The target was a PIN domain-containing protein from Alphaproteobacteria, and the binder was an 88-residue minibinder.

Target sequence: MRHLLLDTHAWAWSMTADIRLSATAIAAIEQAETVSISAISLFEIGQKVRFGKWPEMAPFLDQLIPLAKEQGGRLLEVSLETSLLAATLAWDHRDPFDRIIAATAITRGLQLISTDSGFAALAVMQKWPGLVW

Starting binder sequence: MDESEIKLKLFRARLKFFREFKEEFLPVISEFVKDKDVDAFRKVVRELKERNNKKLVKLLLRIFWLLLKENGLDMSYEEFLKLVEEDE

Computed backbone of the complex, before any changes:
Amino acid sequence: MRHLLLDTHAWAWSMTADIRLSATAIAAIEQAETVSISAISLFEIGQKVRFGKWPEMAPFLDQLIPLAKEQGGRLLEVSLETSLLAATLAWDHRDPFDRIIAATAITRGLQLISTDSGFAALAVMQKWPGLVW
Amino acid sequence: MDESEIKLKLFRARLKFFREFKEEFLPVISEFVKDKDVDAFRKVVRELKERNNKKLVKLLLRIFWLLLKENGLDMSYEEFLKLVEEDE
């Protein structure tokens, strides 16, 4: 019934059931028919580790592709349509990773798992599949 | 059952395992890094193998290794596997 997209932090926290992963997010994952992640999340993790902004993910960096493949999430490439939508989306939010995640959710019809309340503003769009946290 | 359904079941099983048992295993992980107490960790690994399918055990061991590296372990994954899966 539900088809989910995990944002970058939700996916990272799901690896070890980090306490920051909400009970609502966990329940949604347990009930979902599919759980997907975007390839852009691998880039975001790598960049944040390189910049010193996410040091706890440094040991995981070389294992992100194997983990995604063996963890059972669907790893989604960023399509041409998604890339352009991310750039043009009528949403006053400047983070390019978040814009690509939002555009992925819209183009793929996936409900987004994210603690970032900034995505709530997208609820005014009829094509927005929903935010779960 | 197709491969996507199997993988989703593995994802959920790993998430459930860490939710239920993470606090129980963190001290064992810490003692392994600090004191090289391999025997306690090998007992945990044997129990995991007895109670879980092979694909789940493989995923759990990879995550354990990554947590150990976060806590200071200087060991490759292959070296880690040989150490904790040593069969007598």

Every structure and every binding outcome described here was computed, and none was measured in a laboratory.

The first candidate carried threonine in place of Phe11 in the binder's first helix, and its predicted affinity was lower than that of the baseline, which at this point was the starting design. In the baseline, Phe11 lay against the target's Ser14, Ile29, Val35 and Gln71. Thr11 gave up that packing and instead made a side-chain hydrogen bond to the backbone of the target's Gln71. Nearby, binder Leu8 lost its contact with Val35, and Arg12 lost its hydrogen bond to the backbone of Ile29. A likely reason is size: threonine is much smaller than phenylalanine and covers less nonpolar surface, which one new hydrogen bond may not repay. The baseline stayed as it was.

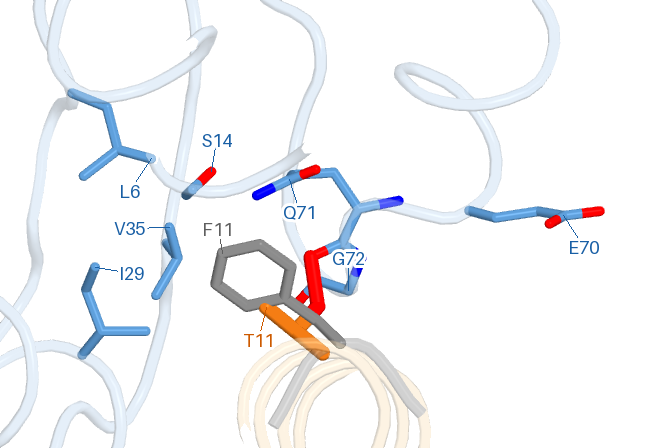
Threonine in place of the binder's Phe11 (old side chain gray, new one orange), with target residues including Ser14, Ile29, Val35 and Gln71 in blue. Throughout, dashed lines are the polar contacts of just the one model drawn; the text goes by what most predictions agree on, which may be fewer bonds.

The second candidate put tryptophan in place of Lys22, toward the end of the same helix. The change was predicted to worsen binding by a wide margin. Lys22 had used its side chain to hydrogen bond to the backbone of the target's Thr16. The model could not place Trp22 reliably, so its new contacts cannot be described. Tryptophan is bulky and mostly nonpolar, and it has no positive charge, so it probably could not stand in for lysine here. The change was dropped.

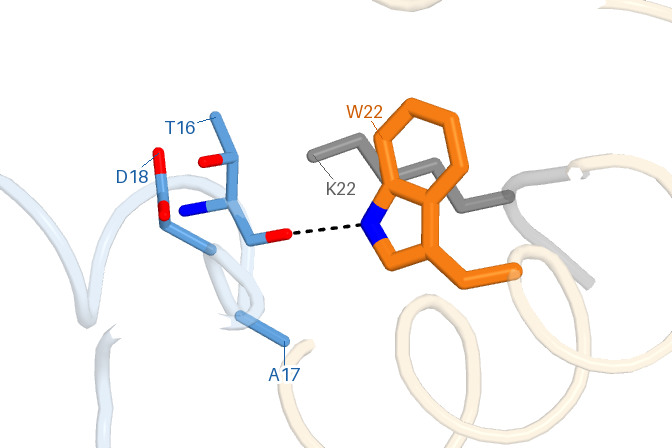
Tryptophan in place of the binder's Lys22, with the target's Thr16, Ala17 and Asp18.

Next came valine in place of Arg12, in the middle of helix 1. A binder with this change was expected to hold the target less strongly than the baseline. Arg12 had made side-chain hydrogen bonds to the backbone of the target's Ile29, Glu30 and Ala32, and had also packed on Glu30. Val12 still touched Ile29 and Glu30, but it had no polar group with which to keep the hydrogen bonds. Other binder residues gained contacts: Leu15 met Ile26, Lys16 formed a salt bridge with Glu30, and Arg19 hydrogen bonded to the backbone of Leu21. These gains apparently did not make up for the lost hydrogen bonds. The baseline kept Arg12.

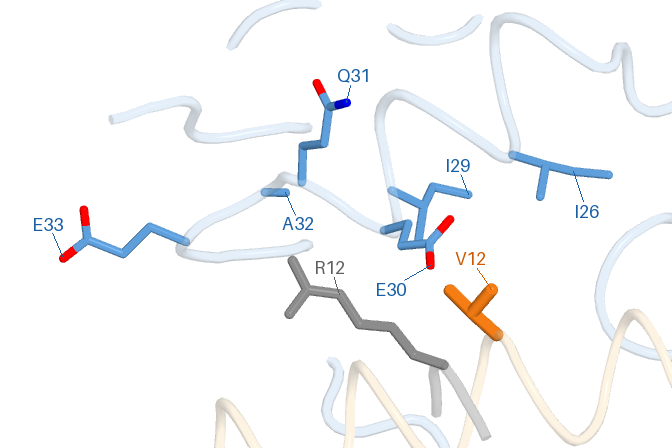
Valine in place of the binder's Arg12, with target residues including Ile29, Glu30 and Ala32.

The fourth candidate had tyrosine in place of Leu66 in helix 3, the binder's other main contact surface. Taken on its own, the change was predicted to disfavor binding. Leu66 had rested against the target's Phe60 and Gln63. Tyr66 had no dependable position in the model, so what it touched is unknown. Tyrosine is larger than leucine and brings a polar hydroxyl, and either difference could have suited a leucine-sized site poorly. Leu66 was retained.

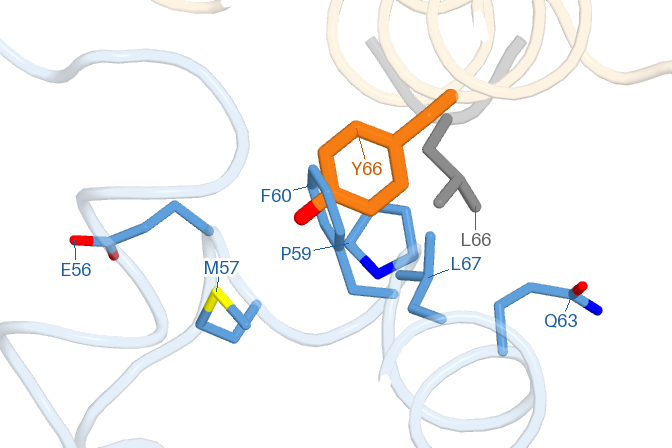
Tyrosine in place of the binder's Leu66, laid onto the earlier design's pose, with target residues including Phe60 and Gln63.

Glutamate in place of Arg62, also in helix 3, reversed the charge at that position. Predicted binding was flat against the baseline. Arg62 had hydrogen bonded to the side chain of the target's Gln63 and packed on Leu67. Glu62 kept a hydrogen bond to Gln63, left Leu67, and packed on Pro59 and Phe60. Two salt bridges also appeared elsewhere, from binder Lys58 to the target's Asp62 and from binder Lys69 to its Glu56. The kept hydrogen bond and the exchanged packing may have balanced out. With no predicted gain, the change was not carried forward.

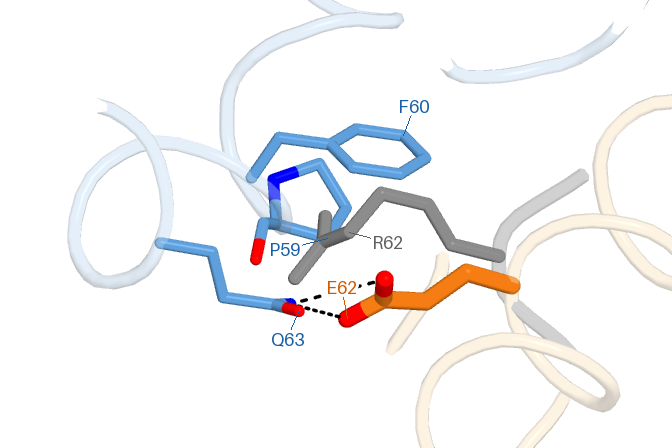
Glutamate in place of the binder's Arg62, with the old binder laid onto the new pose and the target's Pro59, Phe60 and Gln63 drawn.

The next candidate exchanged Leu8, near the start of helix 1, for phenylalanine, and its predicted affinity was lower than the baseline's. Leu8 had packed on the target's Glu33 and Val35. No trustworthy placement emerged for Phe8, so its contacts remain open. Phenylalanine is nonpolar like leucine, which points to the size or shape of the ring, more than its polarity, as the probable difficulty. The baseline still had Leu8.

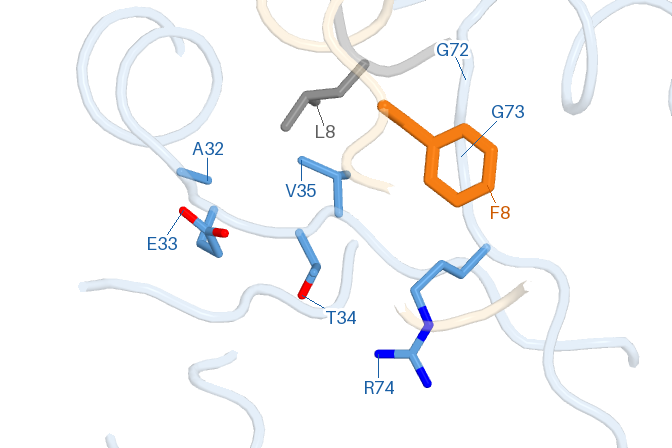
Phenylalanine in place of the binder's Leu8, with target residues including Glu33, Val35 and Gly72.

Phenylalanine was then tried in place of Leu59 in helix 3, and this time the change was predicted to improve binding. Leu59 had made only slight contact with the target's Leu67, Glu70 and Gln71. Phe59 packed more firmly, on Phe60, Gln63 and Leu67, and its binder neighbor Ile63 also came to rest on Phe60. The larger aromatic side chain probably covered nonpolar surface that leucine had left mostly untouched. This candidate became the new baseline, so every later one carried Phe59.

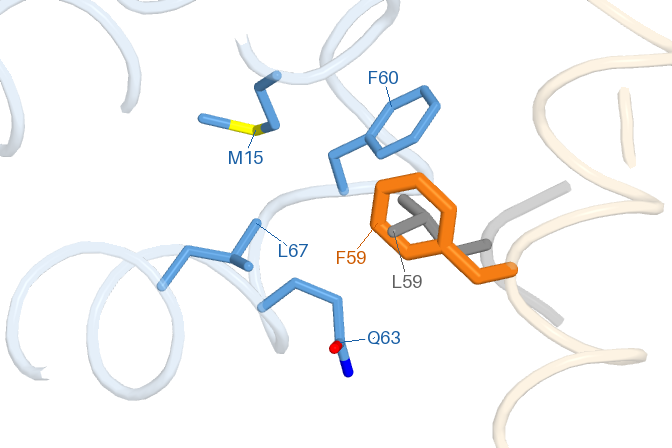
Phenylalanine in place of the binder's Leu59, with the old binder laid onto the new pose and the target's Met15, Phe60, Gln63 and Leu67 drawn.

On top of Phe59, the next candidate placed leucine where Phe18 had been, in the second half of helix 1. With this change the binder was expected to hold the target more strongly than the baseline. The contacts do not show why. Phe18 had only grazed the target's Met15 and Ala17, and Leu18 did the same, while Phe59 lost its contact with Leu67. A smaller side chain may simply fit this edge of the interface more easily, but that is a guess. The change was kept, and the baseline now held both Phe59 and Leu18.

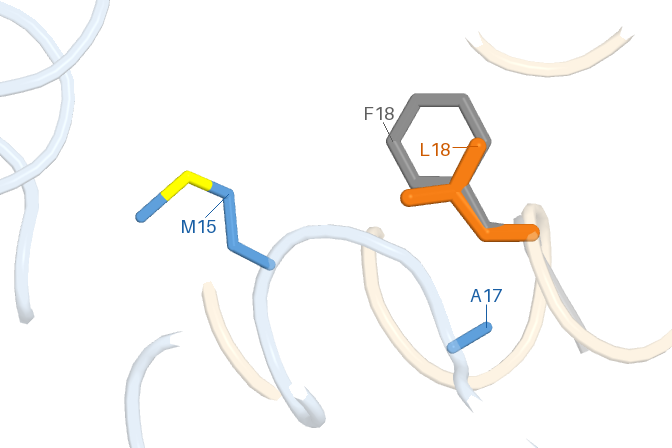
Leucine in place of the binder's Phe18, with the target's Met15 and Ala17.

The ninth candidate had serine in place of Asn53, in a loop. Taken on its own, the change was predicted to be neutral for binding. Neither Asn53 nor Ser53 had a lasting contact with the target. Swapping one small polar residue for another, away from the interface, gives little reason to expect an effect. The baseline did not change.

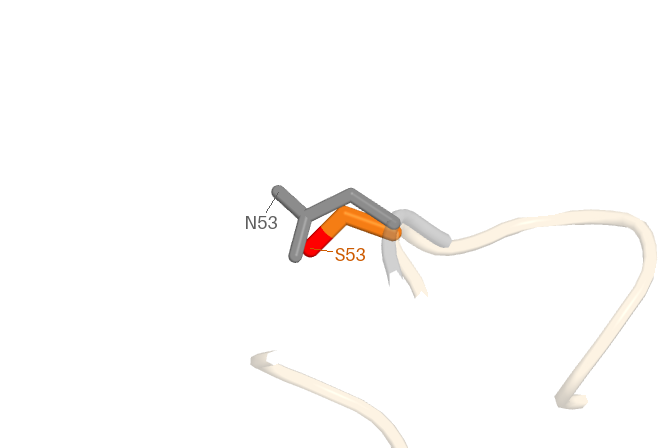
Serine in place of the binder's Asn53, with no target residue close enough to be drawn.

Arginine in place of Lys58, in helix 3, came next, and predicted binding was again flat against the baseline. In the starting design Lys58 had formed a salt bridge with the target's Glu70, but in the current baseline it had no steady partner, and Arg58 found none either. Both side chains are long and positively charged, so the similar result is unsurprising. Lys58 stayed.

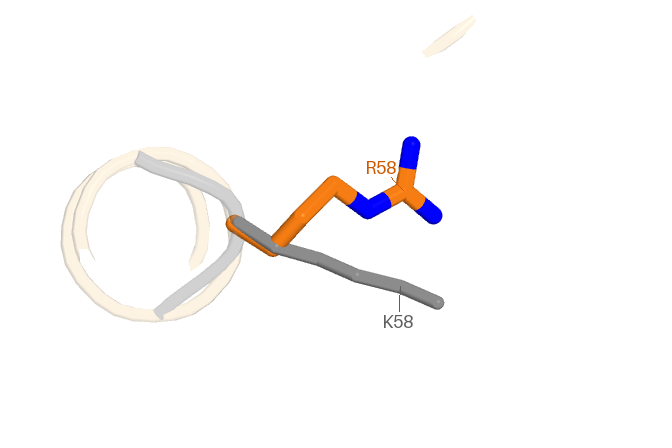
Arginine in place of the binder's Lys58, with no target residue close enough to be drawn.

The following candidate carried phenylalanine in place of the binder's own Leu67, in helix 3, and its predicted affinity was lower than the baseline's. Neither side chain had a steady contact with the target, so any effect was indirect. Binder Lys22 lost its hydrogen bond to the backbone of Thr16, and Phe59 lost its packing on Gln63. In return, Ser4 hydrogen bonded to the backbone of Gly72, Lys7 packed on Glu70, and Arg14 formed a salt bridge with Glu70. The bulkier ring may have disturbed its neighbors, though the contacts alone do not settle it. The baseline kept Leu67.

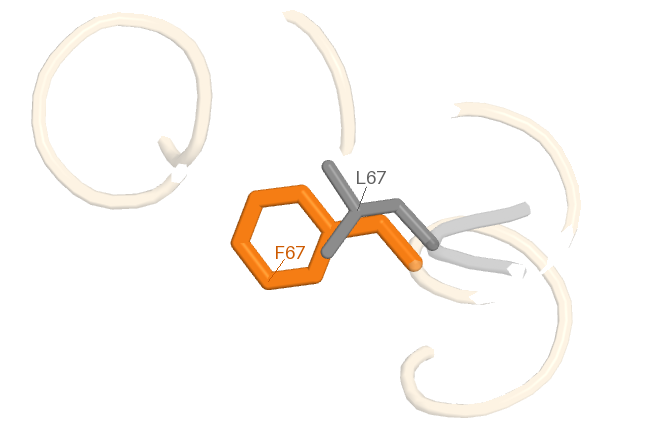
Phenylalanine in place of the binder's Leu67, with no target residue close enough to be drawn.

Position 62 was then revisited, with glutamine in place of Arg62, and the change was predicted to worsen binding. In the current baseline Arg62 was busier than it had been at the start: its side chain hydrogen bonded to the backbone of the target's Pro59, packed on Pro59, Phe60 and Gln63, and formed a salt bridge with Asp62. Gln62 kept the hydrogen bond to Pro59 and the packing on Pro59 and Phe60, and it hydrogen bonded to Gln63. Being uncharged, it could not keep the salt bridge, which is the likeliest cost. Elsewhere, Leu18 gained a contact with Thr16, while Phe59 lost Gln63 and Ile63 lost Phe60. Arg62 remained.

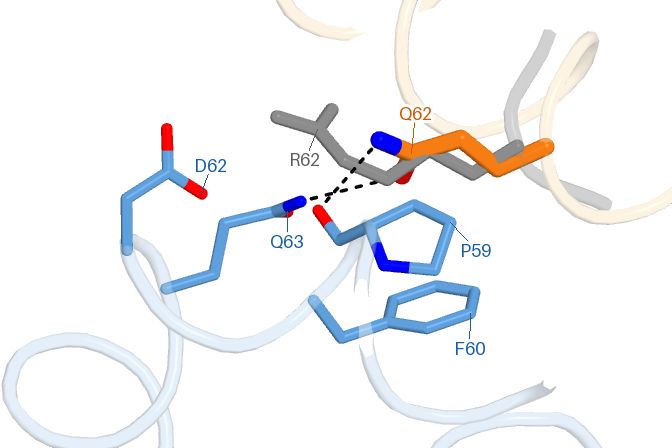
Glutamine in place of the binder's Arg62, with the target's Pro59, Phe60, Asp62 and Gln63.

Methionine in place of Leu8 tested the start of helix 1 again. A binder with this change was expected to hold the target about as strongly as the baseline. Leu8 now packed on the target's Val35 and Gly72. Met8 kept both contacts and added Thr34, while binder Lys7 gained packing on Gln71. Methionine is nonpolar and flexible, with no ring to accommodate, which may be why it was tolerated. Without a predicted advantage, it was not adopted.

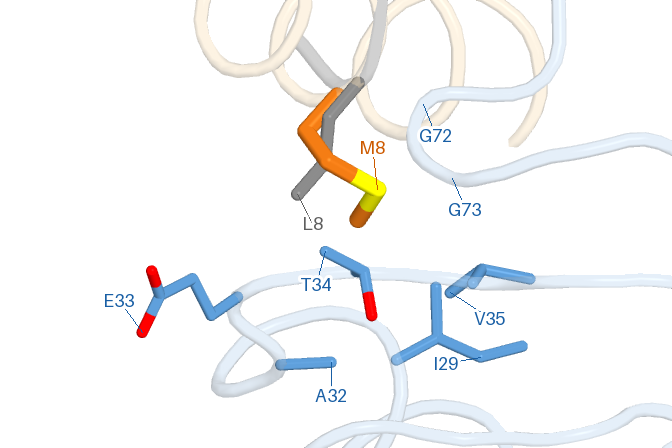
Methionine in place of the binder's Leu8, with target residues including Thr34, Val35 and Gly72.

Lysine in place of Arg12 followed, and taken on its own the change was predicted to be neutral. Arg12 had hydrogen bonded to the backbone of Ile29, Glu30 and Ala32 and packed on Glu30. Lys12 kept the hydrogen bonds to Glu30 and Ala32 and packed on Ile29 and Glu30. Leu8, Phe11 and Leu15 each gained a contact, with Glu33, Val35 and Ile29 respectively. Unlike valine, lysine is long, positively charged and able to hydrogen bond, which probably explains the milder result. The baseline kept Arg12.

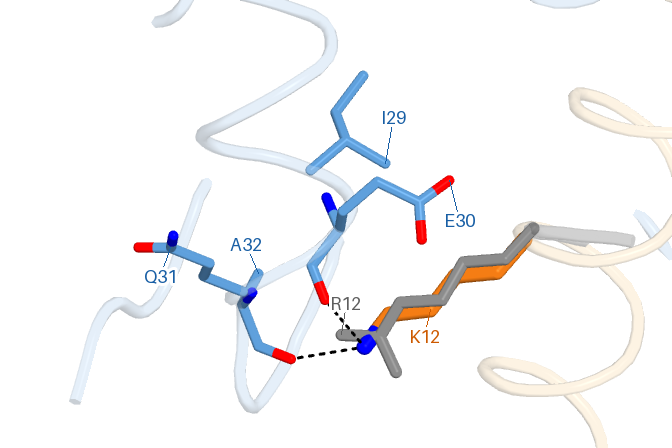
Lysine in place of the binder's Arg12, with the target's Ile29, Glu30, Gln31 and Ala32.

Tyrosine in place of Arg14, in helix 1, sent predicted binding far down against the baseline. Arg14 had hydrogen bonded to the backbone of the target's Met15 and packed on Met15 and Leu67. The model gave Tyr14 no position worth trusting. Tyrosine lacks arginine's positive charge and is a rigid ring, so it probably could not combine the same polar and nonpolar contacts. The change was rejected.

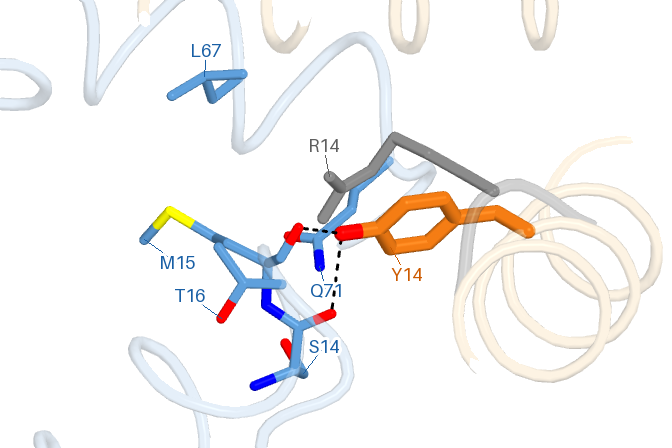
Tyrosine in place of the binder's Arg14, with target residues including Ser14, Met15 and Leu67.

The next candidate had isoleucine in place of Arg19, further along helix 1, and its predicted affinity was far lower than the baseline's. Both side chains packed on the target's Ile26, so the direct contact does not explain the drop. The whole binder shifted, however. Lys7 lost its hydrogen bond to the backbone of Lys69, Phe11 left Ser14, and Arg12 no longer packed on Glu30. In exchange, the backbone of Lys7 hydrogen bonded to that of Gly73, and Leu8 reached Glu33 and Thr34. Losing arginine's charge may have contributed, but the shift makes a single cause hard to isolate. Arg19 stayed.

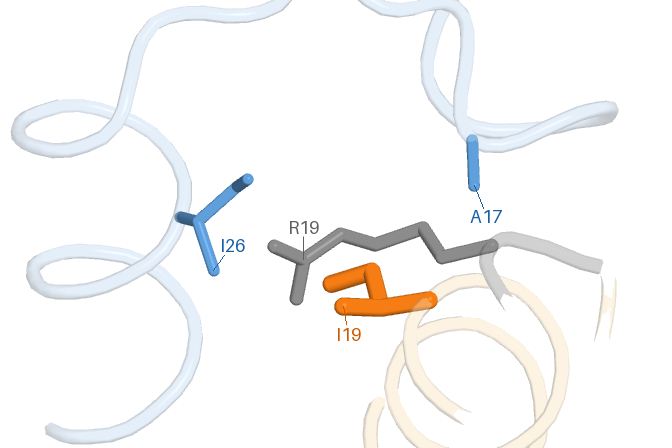
Isoleucine in place of the binder's Arg19, with the target's Ala17 and Ile26.

The last candidate placed tyrosine where Leu8 had been, and the change was predicted to worsen binding severely. Leu8's packing on Val35 and Gly72 disappeared, and Tyr8 had no steady contact with the target. Lys7 lost its hydrogen bond to the backbone of Lys69, Arg12 lost the one to Glu30, and Phe59 lost Gln63. Phe11 gained Val35, Leu15 gained Ile29, and Arg14 gained a salt bridge with Glu70. A large ring with a polar hydroxyl was probably a poor match for a spot where leucine and methionine both fitted. Leu8 was kept.

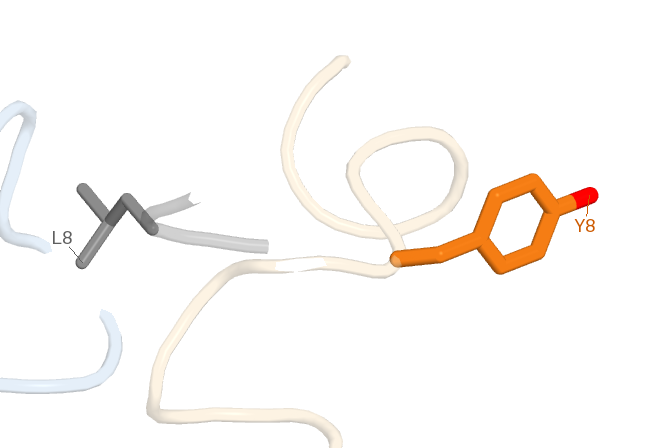
Tyrosine in place of the binder's Leu8, with the old binder laid onto the new pose and no target residue close enough to be drawn.

The best design overall was therefore the starting binder with two changes, phenylalanine in place of Leu59 and leucine in place of Phe18. It was predicted to bind far more strongly than the starting design.

Final binder sequence: MDESEIKLKLFRARLKFLREFKEEFLPVISEFVKDKDVDAFRKVVRELKERNNKKLVKFLLRIFWLLLKENGLDMSYEEFLKLVEEDE

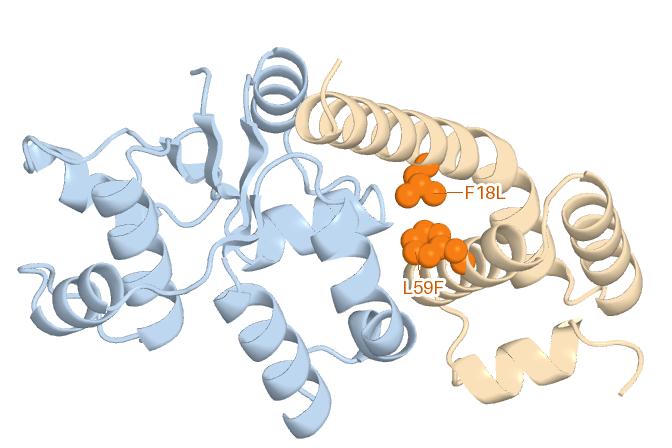
The whole final complex, with the target in pale blue, the binder in pale orange, and the side chains that differ from the start, Phe59 and Leu18, as orange spheres.

For this target, the predictions favor a binder whose first helix combines nonpolar packing with long, positively charged side chains. Position 8 favored a flexible nonpolar residue: leucine and methionine were predicted to be equivalent, while phenylalanine and tyrosine fared worse. Position 11 favored phenylalanine over the smaller threonine. Position 12 favored a side chain that can hydrogen bond to the target's backbone around Glu30 and Ala32, a role that arginine and lysine filled and valine did not. Positions 14, 19 and 22 favored their original arginine, arginine and lysine, although only one replacement was tried at each and the reason at 19 is unclear. Leucine was preferred to phenylalanine at 18, for reasons the contacts do not reveal.

In the third helix, the predictions favor an aromatic residue at 59, packed near the target's Phe60 and Gln63, and leucine rather than tyrosine at 66. Arginine at 62 looks useful for its salt bridge with Asp62. Glutamine was predicted to be weaker there, but glutamate had matched arginine in the starting design, before that salt bridge appeared, so the preference may depend on the surrounding sequence. Leucine at 67 is best left alone, even though it does not touch the target steadily.

The main things to avoid, according to these predictions, are bulky rings at 8, 14, 22, 66 and 67, and the loss of hydrogen-bonding side chains at 12. Positions 53 and 58 tolerated the similar residues tried there, so they seem to offer freedom more than gain.